Client: How does a binder hold on to a site where an exposed strand edge and a small hydrophobic patch lie among many glutamates? It has to accommodate backbone hydrogen bonding, nonpolar surface and negative charge all at once. My target is the ribosomal processing cysteine protease Prp from Bacillales, and my design is an 87-residue minibinder.

Target sequence: MIQVNIKWKNEQIAAFTMSGHADFAENGRDLVCAGASSIVFGMIGALEDMEGVPPIFEEEPGYLFYTVPEEFVTNGNVQILLNGMVNQLRSLAYSYPDHIKINSK

Starting binder sequence: QPESTRPRIYDYRLRVDVAGRRRAFIRLPNGAPVHAIKEQAEPGWALVRATGVARKDVDRVARYIVELIRAKEDLDSIEVVSVTRVD

Predicted structure:
């Protein structure tokens, strides 16, 4: 099961984790892993390309920790993009509740 | 390429006690991708070996390494004790 944890600071998204997304063992699970990975890594790329946010993250097999650089956390466009990412992940979790869960603080 | 932009390997020594090995990715404008590996070298000390670091970016990379650890561990500050080029 994919777990996404959103870290909020002063009502703004400051960081997130994603785990379990490298597990390609079975039908349906491969699609949800691919969908979640595409949403997250696509957004990391969009933050860099559209808003100049340097990607800084920890990565291990099946684990990601992404942090928003402190100078960008209060940027309104950055927060809209990050909330868009969370919205897409929630949509995926609604369709596949046994495969992905979004935990917000 | 000019010496200040040539990607090098730097060791960052941090006064922090965070267990485990971690890998980090950082991409700066107009620079090579930076890959950093943090290990707890001694109690109270961590070593971060960062590859792909241009000399002009040494301080900025230190800041992002510190921000990443602070954000994950919920720490206020981390002392960077030394920075050494190792290649």
């Amino acid at each position: 099961m994919i777990q996404v944890n959103i870290k909020w600071k002063n009502e703004q998204i400051a960081a997130f984790t994603m785990s379990g997304h490298a597990d390609f063992a079975e039908n349906g699970r491969d699609l949800v892993c691919a969908g979640a990975s595409s949403i997250v890594f696509g957004m990391i790329g969009a933050l860099e390309d559209m808003e100049g946010v340097p990607p800084i993250f920890e990565e291990e097999p099946g684990y990601l920790f992404y942090t928003v650089p402190e100078e960008f956390v209060t940027n309104g466009n950055v927060q809209i993009l990050l909330n868009g990412m969370v919205n897409q992940l929630r949509s995926l979790a609604y369709s596949y509740p046994d495969h992905i869960k979004i935990n917000s603080k | 390429q000019p010496e200040s932009t040539r990607p090098r390997i730097y060791d960052y020594r941090l006064r922090v006690d965070v267990a485990g090995r971690r890998r980090a990715f950082i991409r700066l404008p107009n620079g090579a991708p930076v890959h950093a590996i943090k290990e707890q070298a001694e109690p109270g000390w961590a070593l971060v070996r960062a590859t792909g670091v241009a000399r002009k970016d040494v301080d900025r990379v230190a800041r992002y390494i510190v921000e990443l650890i602070r954000a994950k561990e919920d720490l206020d500050s981390i002392e960077v004790v030394s920075v050494t080029r190792v290649d």

Consultant: Every effect I describe rests on a computed assessment of the interface, and the structures too are predicted rather than measured. The starting design, our current lead, meets the target mainly through its second strand and first helix. Each mutant is built on the current lead and compared with it.

Client: Take p.Ala24Lys. This alanine, on the binder's second strand, only grazes the target's Phe57 and Glu58.

Consultant: The substitution is predicted to weaken binding greatly, and no reliable bound arrangement emerges. Lysine might seem suited to an acidic site, but its long, charged side chain probably cannot fit where a methyl group sits.

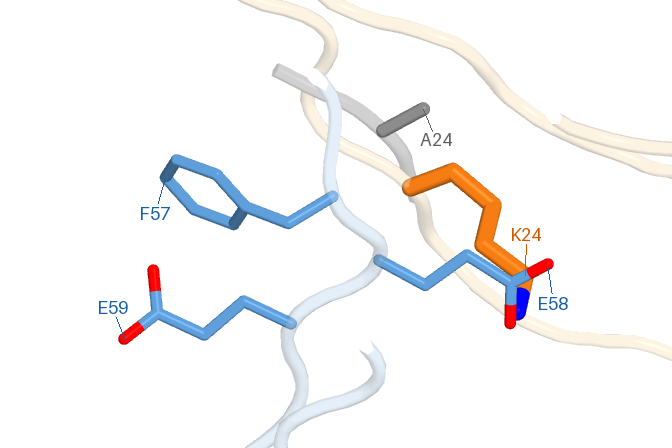
Binder p.Ala24Lys overlaid on the lead's pose, with the old side chain gray, the new one orange, and target Phe57, Glu58 and Glu59 blue. Throughout, dashed lines are the polar contacts of just the one model drawn; the text goes by what most predictions agree on, which may be fewer bonds.

Client: What about p.Arg27Met? On the same strand, this arginine rests against target Glu48 and Pro55, forming a salt bridge with the first and a backbone hydrogen bond with the second.

Consultant: It is predicted to impair binding severely, leaving the binder's placement uncertain. Methionine keeps much of the length but has no charge, which suggests that the pairing with Glu48 matters.

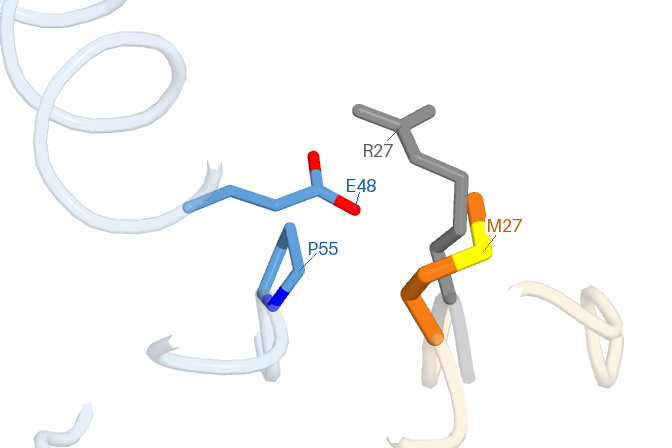
Binder p.Arg27Met beside target Glu48 and Pro55.

Client: And p.Phe25His? This second-strand phenylalanine lies against target Phe57, and their backbones hydrogen-bond.

Consultant: Predicted binding is about the same, so the lead keeps phenylalanine. Histidine preserves both interactions and also touches target Glu59. Strand pairing uses the main chain, and apparently either flat ring can supply the packing.

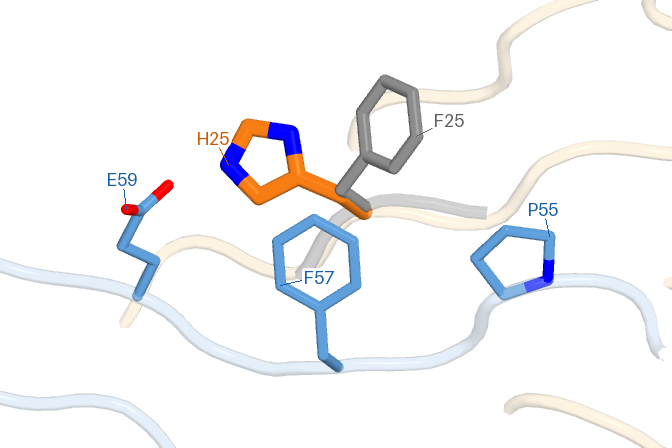
Binder p.Phe25His with target Pro55, Phe57 and Glu59.

Client: In the binder's first helix, Tyr64 covers target Pro54 and Ile56. What does p.Tyr64Asp do?

Consultant: That mutant is predicted to weaken binding sharply, with no dependable model of the complex. Aspartate probably leaves those nonpolar residues uncovered while bringing negative charge toward an already acidic surface.

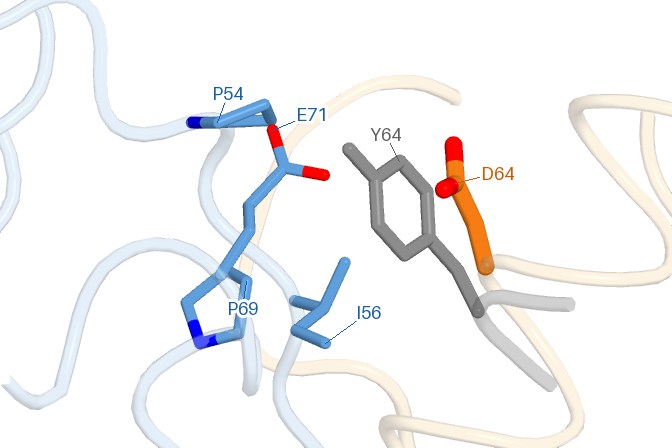
Binder p.Tyr64Asp overlaid on the lead's pose, near target Pro54 and Ile56.

Client: Back at binder Arg27, with its contacts to target Glu48 and Pro55, how does p.Arg27Val fare?

Consultant: Valine is predicted to impair binding heavily, and its contacts cannot be assigned. It generally suits strands, but like methionine it cannot form a salt bridge. Both results point toward a need for reach combined with positive charge.

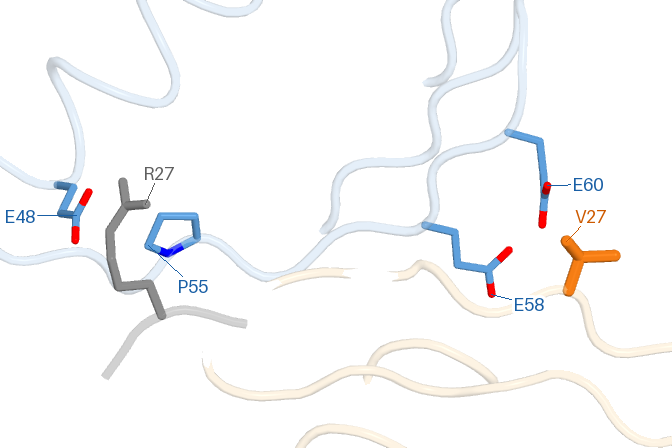
Binder p.Arg27Val overlaid on the lead's pose, near target Glu48 and Pro55.

Client: Consider p.Ala71Ile. This helix alanine sits against target Phe65, and its backbone accepts a hydrogen bond from target Lys7.

Consultant: The change is predicted to weaken binding by a wide margin. The binder finds no convincing position. My inference is that the helix lies too close to the target here to admit a branched side chain.

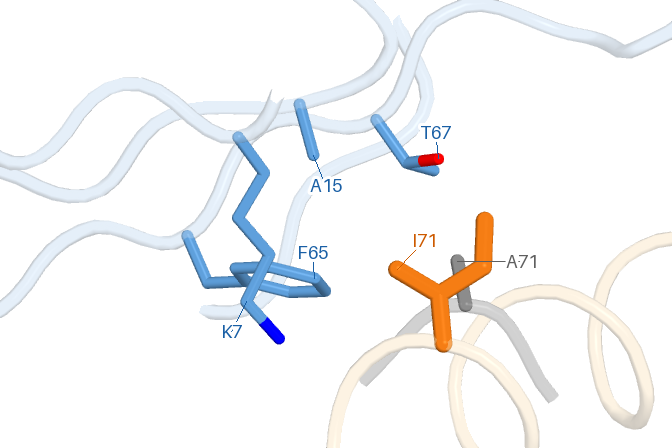
Binder p.Ala71Ile with target Lys7, Ala15, Phe65 and Thr67.

Client: What of p.Arg63Lys? The arginine, earlier in that helix, forms a salt bridge with target Glu71.

Consultant: It is predicted to strengthen binding, and this mutant becomes the current lead. Lysine makes the same salt bridge, so the contacts do not explain the gain. Its smaller charged group may simply fit more easily.

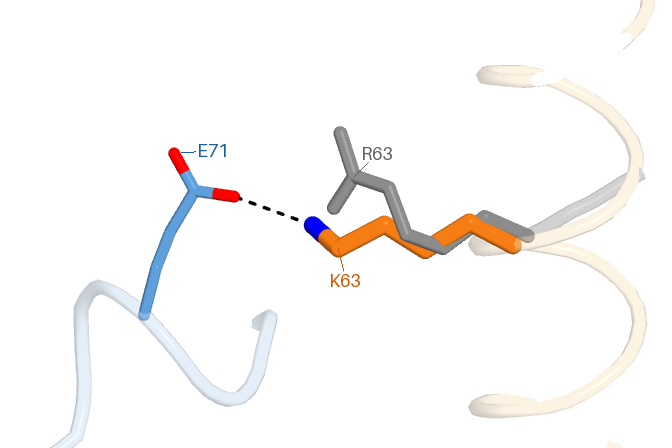
Binder p.Arg63Lys opposite target Glu71.

Client: Binder Leu68 reaches from the helix into target Ile56, Phe57, Glu58, Phe65 and Thr67. What happens with p.Leu68Gly?

Consultant: Removing that side chain is predicted to impair binding drastically, and no trustworthy complex results. Glycine would empty the middle of the hydrophobic contact, and its flexibility may also destabilize the helix.

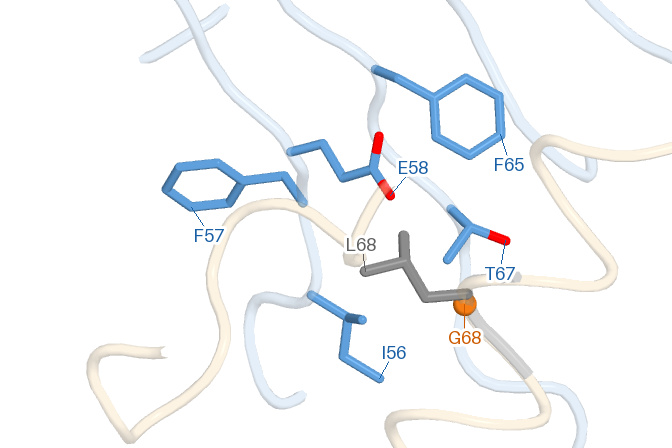
Binder p.Leu68Gly overlaid on the lead's pose, near target Ile56, Phe57, Glu58, Phe65 and Thr67.

Client: How about p.Trp45Val? This tryptophan, on the binder's fourth strand, has no consistent contact with the target.

Consultant: It is nevertheless predicted to weaken binding greatly, with the bound arrangement unresolved. Interface contacts cannot account for that. The large ring may support the binder's own fold, which holds the strand and helix in place.

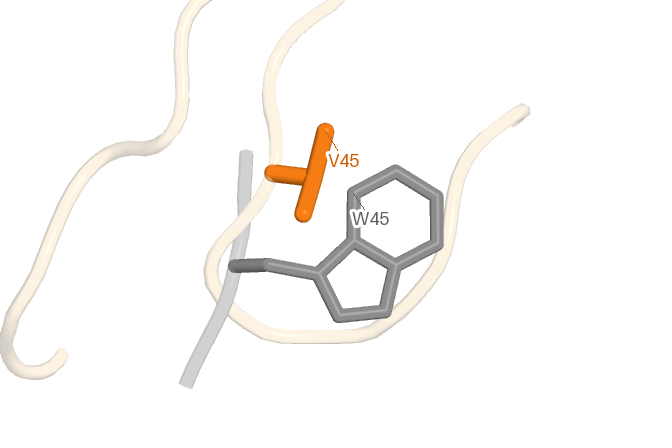
Binder p.Trp45Val, with no target residue near enough to draw.

Client: Suppose binder Tyr64, over target Pro54 and Ile56, takes a neutral side chain through p.Tyr64Asn.

Consultant: Asparagine is also predicted to impair binding severely and yields no credible docking. Negative charge alone therefore seems unlikely to explain the aspartate result. Both small polar residues lack tyrosine's broad packing surface.

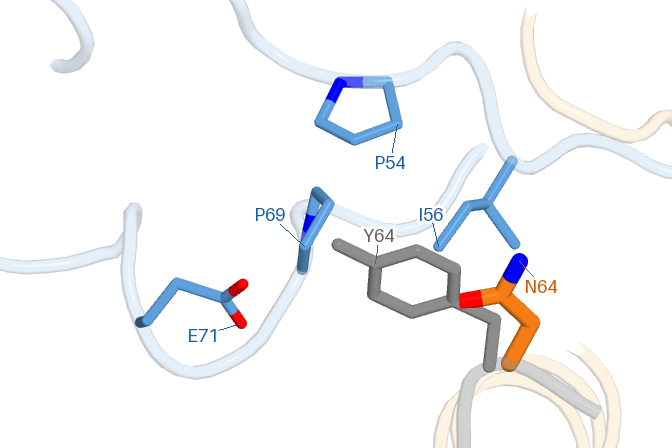
Binder p.Tyr64Asn with target Pro54, Ile56, Pro69 and Glu71.

Client: And p.Leu68Val, at the leucine that nestles among target Ile56, Phe57, Phe65 and their neighbors?

Consultant: Even this is predicted to weaken binding sharply, leaving no reliable contacts to inspect. Valine is hydrophobic, but shorter and less comfortable in a helix. Together with glycine, it suggests that leucine's reach, its helical preference or both are needed.

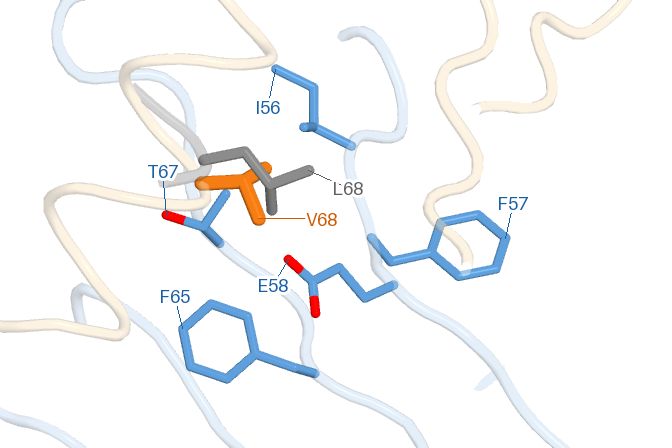
Binder p.Leu68Val among target Ile56, Phe57, Glu58, Phe65 and Thr67.

Client: The binder's helix residue Glu67 leans on target Glu70 and hydrogen-bonds to its backbone, putting like charges close together. What does p.Glu67Arg give?

Consultant: Reversing the charge is predicted to impair binding greatly, and the complex becomes ill-defined. Arginine cannot replace glutamate as a hydrogen-bond acceptor, so that backbone bond may be worth more than the repulsion costs.

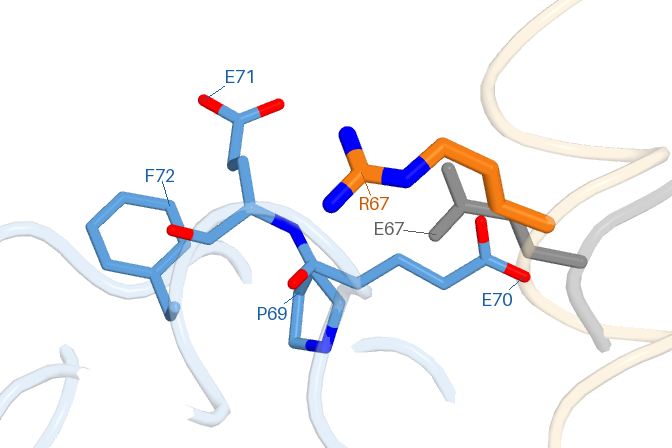
Binder p.Glu67Arg overlaid on the lead's pose, near target Pro69, Glu70 and Glu71.

Client: What about p.Ala71Glu, where the alanine meets target Phe65 and Lys7?

Consultant: Glutamate is predicted to weaken binding drastically, with no clear placement of the binder. One could imagine it pairing with Lys7, but a charged and a nonpolar replacement now give similar results. Lack of room is the likeliest shared cause.

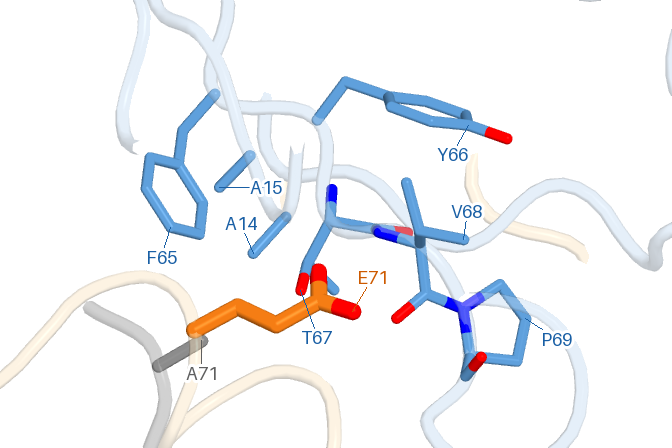
Binder p.Ala71Glu overlaid on the lead's pose, near target Ala15, Phe65 and Thr67.

Client: In the current lead, second-strand Arg22 lies against target Glu58. How does p.Arg22Ala compare?

Consultant: It leaves predicted binding essentially unchanged and is not carried forward. Alanine only brushes target Glu58 and Glu60, so the long side chain appears dispensable despite its acidic neighbors.

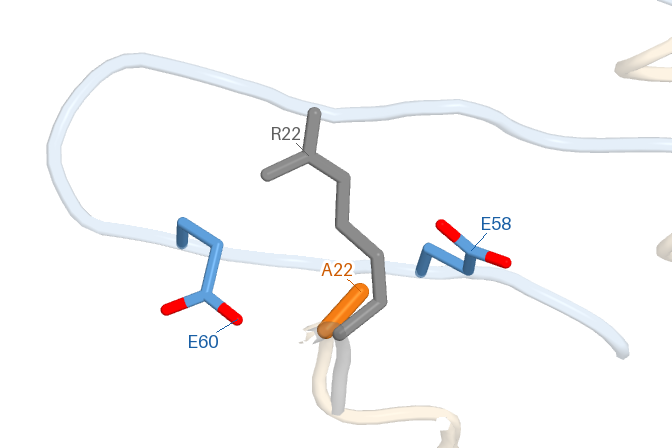
Binder p.Arg22Ala beside target Glu58 and Glu60.

Client: Lys38, on the binder's third strand, forms a salt bridge with that same target Glu58. What is the effect of p.Lys38Ile?

Consultant: It is predicted to improve binding greatly, and it joins p.Arg63Lys in the current lead. Isoleucine itself hardly reaches Glu58, but binder Phe25 now contacts target Glu59, and binder Pro29 meets target Pro54. The benefit may be indirect: isoleucine favors strands and could settle the sheet against the target.

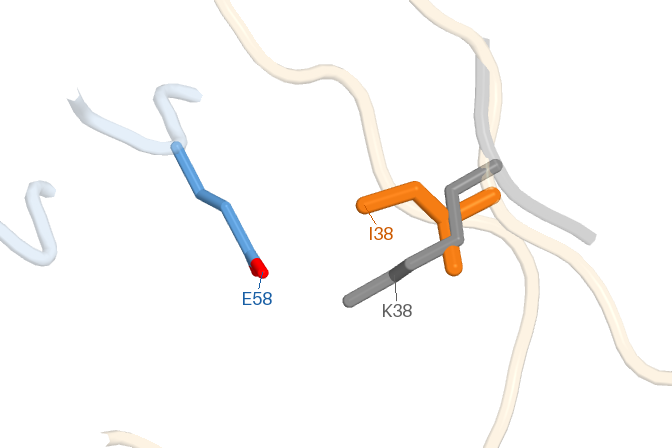
Binder p.Lys38Ile near target Glu58.

Client: In this lead, second-strand Ile26 makes only glancing contact with target Pro55 and Ile56. What about p.Ile26Leu?

Consultant: Binding is predicted to stay much the same, so isoleucine remains. Leucine sits more fully against Ile56, but binder Arg23 loses its salt bridge to target Glu60, and binder Phe25 loses contact with target Glu59. These shifts may cancel.

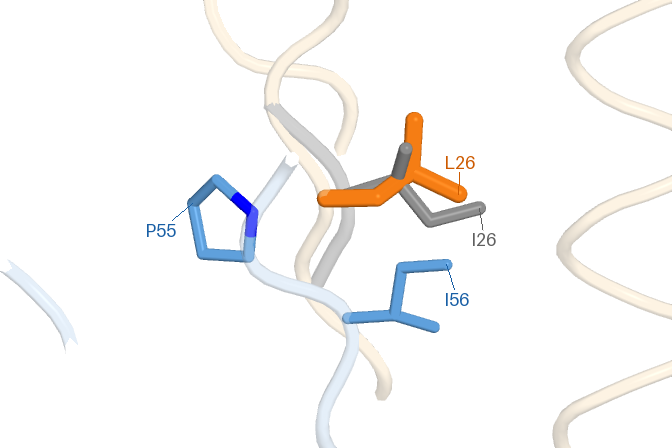
Binder p.Ile26Leu with target Pro55 and Ile56.

Client: Binder Arg70, in the helix, forms a salt bridge with target Glu70 while lying near the positive target Lys9. How does p.Arg70Tyr do?

Consultant: This mutant is predicted to weaken binding heavily. Tyrosine rests on Glu70 and hydrogen-bonds to it, while binder Pro29 parts from target Pro54. A neutral hydrogen bond seems a poor substitute for the charge pair.

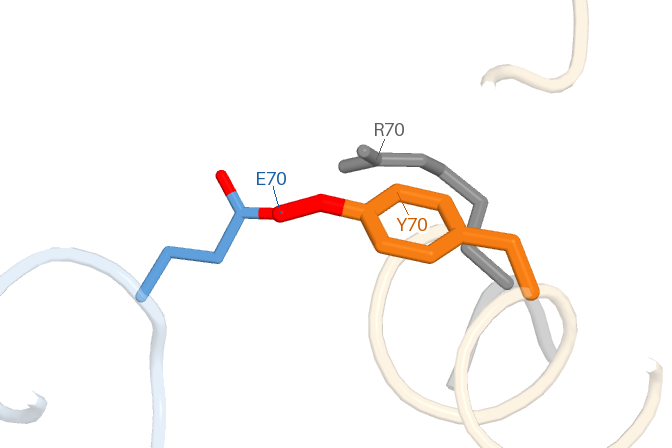
Binder p.Arg70Tyr beside target Glu70.

Client: And p.Lys72Leu? That helix lysine pairs with the charge of target Glu58 and lies along target Phe65.

Consultant: Leucine is predicted to impair binding severely. It still touches Phe65, but the salt bridge is gone. Binder Leu68 also loses contact with Glu58, as does binder Pro29 with target Pro54. Lysine probably suits this boundary because its hydrocarbon stem meets the ring while its tip meets the acid.

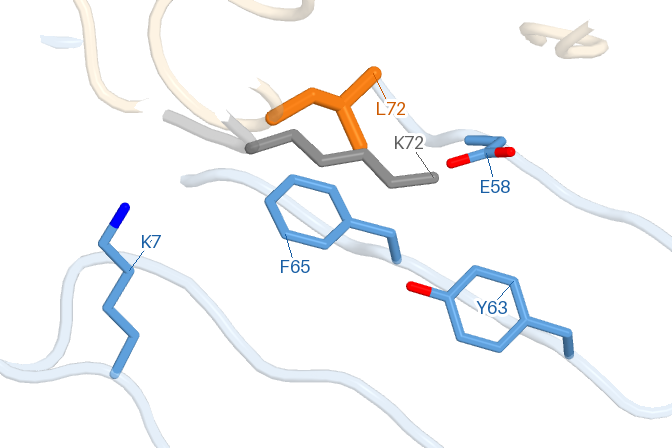
Binder p.Lys72Leu with target Lys7, Glu58, Tyr63 and Phe65.

Client: What if binder Arg70, paired with target Glu70 and close to target Lys9, undergoes p.Arg70Lys?

Consultant: Predicted binding holds about level, and the lead retains arginine. Lysine keeps the salt bridge and avoids the close approach to Lys9, though binder Arg27 packs less against target Glu48. Set beside tyrosine, this suggests that positive charge is the important feature here.

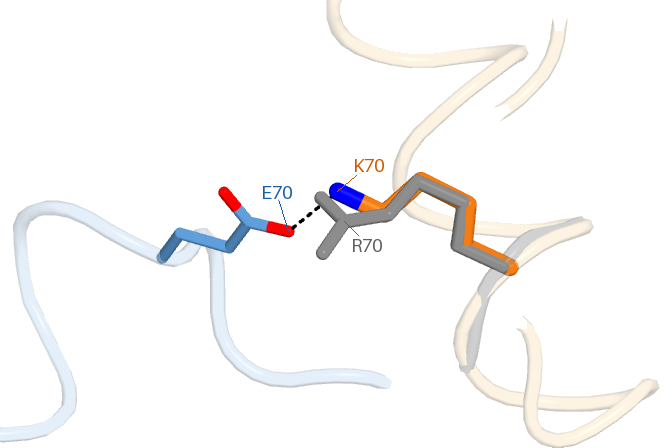
Binder p.Arg70Lys opposite target Glu70.

Client: Which design comes out best overall?

Consultant: The one carrying p.Lys38Ile/p.Arg63Lys, a combination that is predicted to strengthen binding greatly over the start. Its interface is modelled with confidence, although whether it really binds is unknown.

Final binder sequence: QPESTRPRIYDYRLRVDVAGRRRAFIRLPNGAPVHAIIEQAEPGWALVRATGVARKDVDRVAKYIVELIRAKEDLDSIEVVSVTRVD

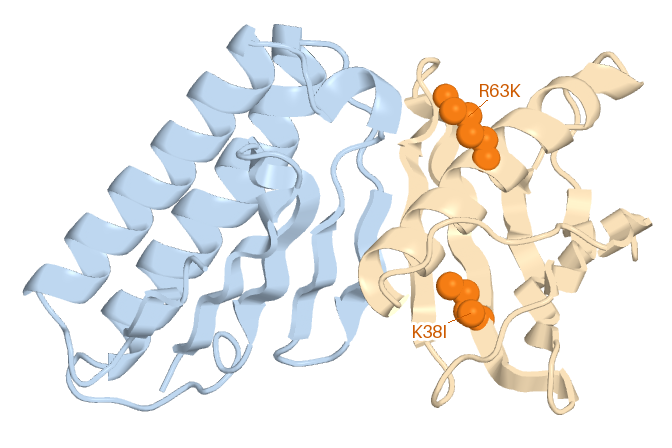
The whole final complex, with the target pale blue, the binder pale orange, and binder Ile38 and Lys63 as orange spheres.

Client: So what does this target want from a binder?

Consultant: The predictions favor a strand paired with the target's exposed edge, with the backbones of binder Arg23, Phe25 and Arg27 bonding to target Glu59, Phe57 and Pro55 respectively. Beside it, they favor a helix closely fitted to the hydrophobic patch: a broad aromatic ring at binder position 64, leucine at 68 and a small alanine at 71.

Around that patch, they favor long, positive side chains at binder positions 27, 63, 70 and 72, facing target Glu48, Glu71, Glu70 and Glu58 in that order. Lysine is preferred at 63, while either lysine or arginine serves at 70. There is some latitude at binder positions 22, 25 and 26, at least for the replacements considered.

They argue against shrinking the binder's Tyr64 or Leu68, enlarging Ala71, neutralizing positions 27, 70 or 72, or assuming that Trp45 is expendable because it lies away from the interface. They also argue against adding positive charge indiscriminately. Even against this acidic site, the predictions favor a binder with alanine over lysine at 24, isoleucine over lysine at 38, and glutamate over arginine at 67.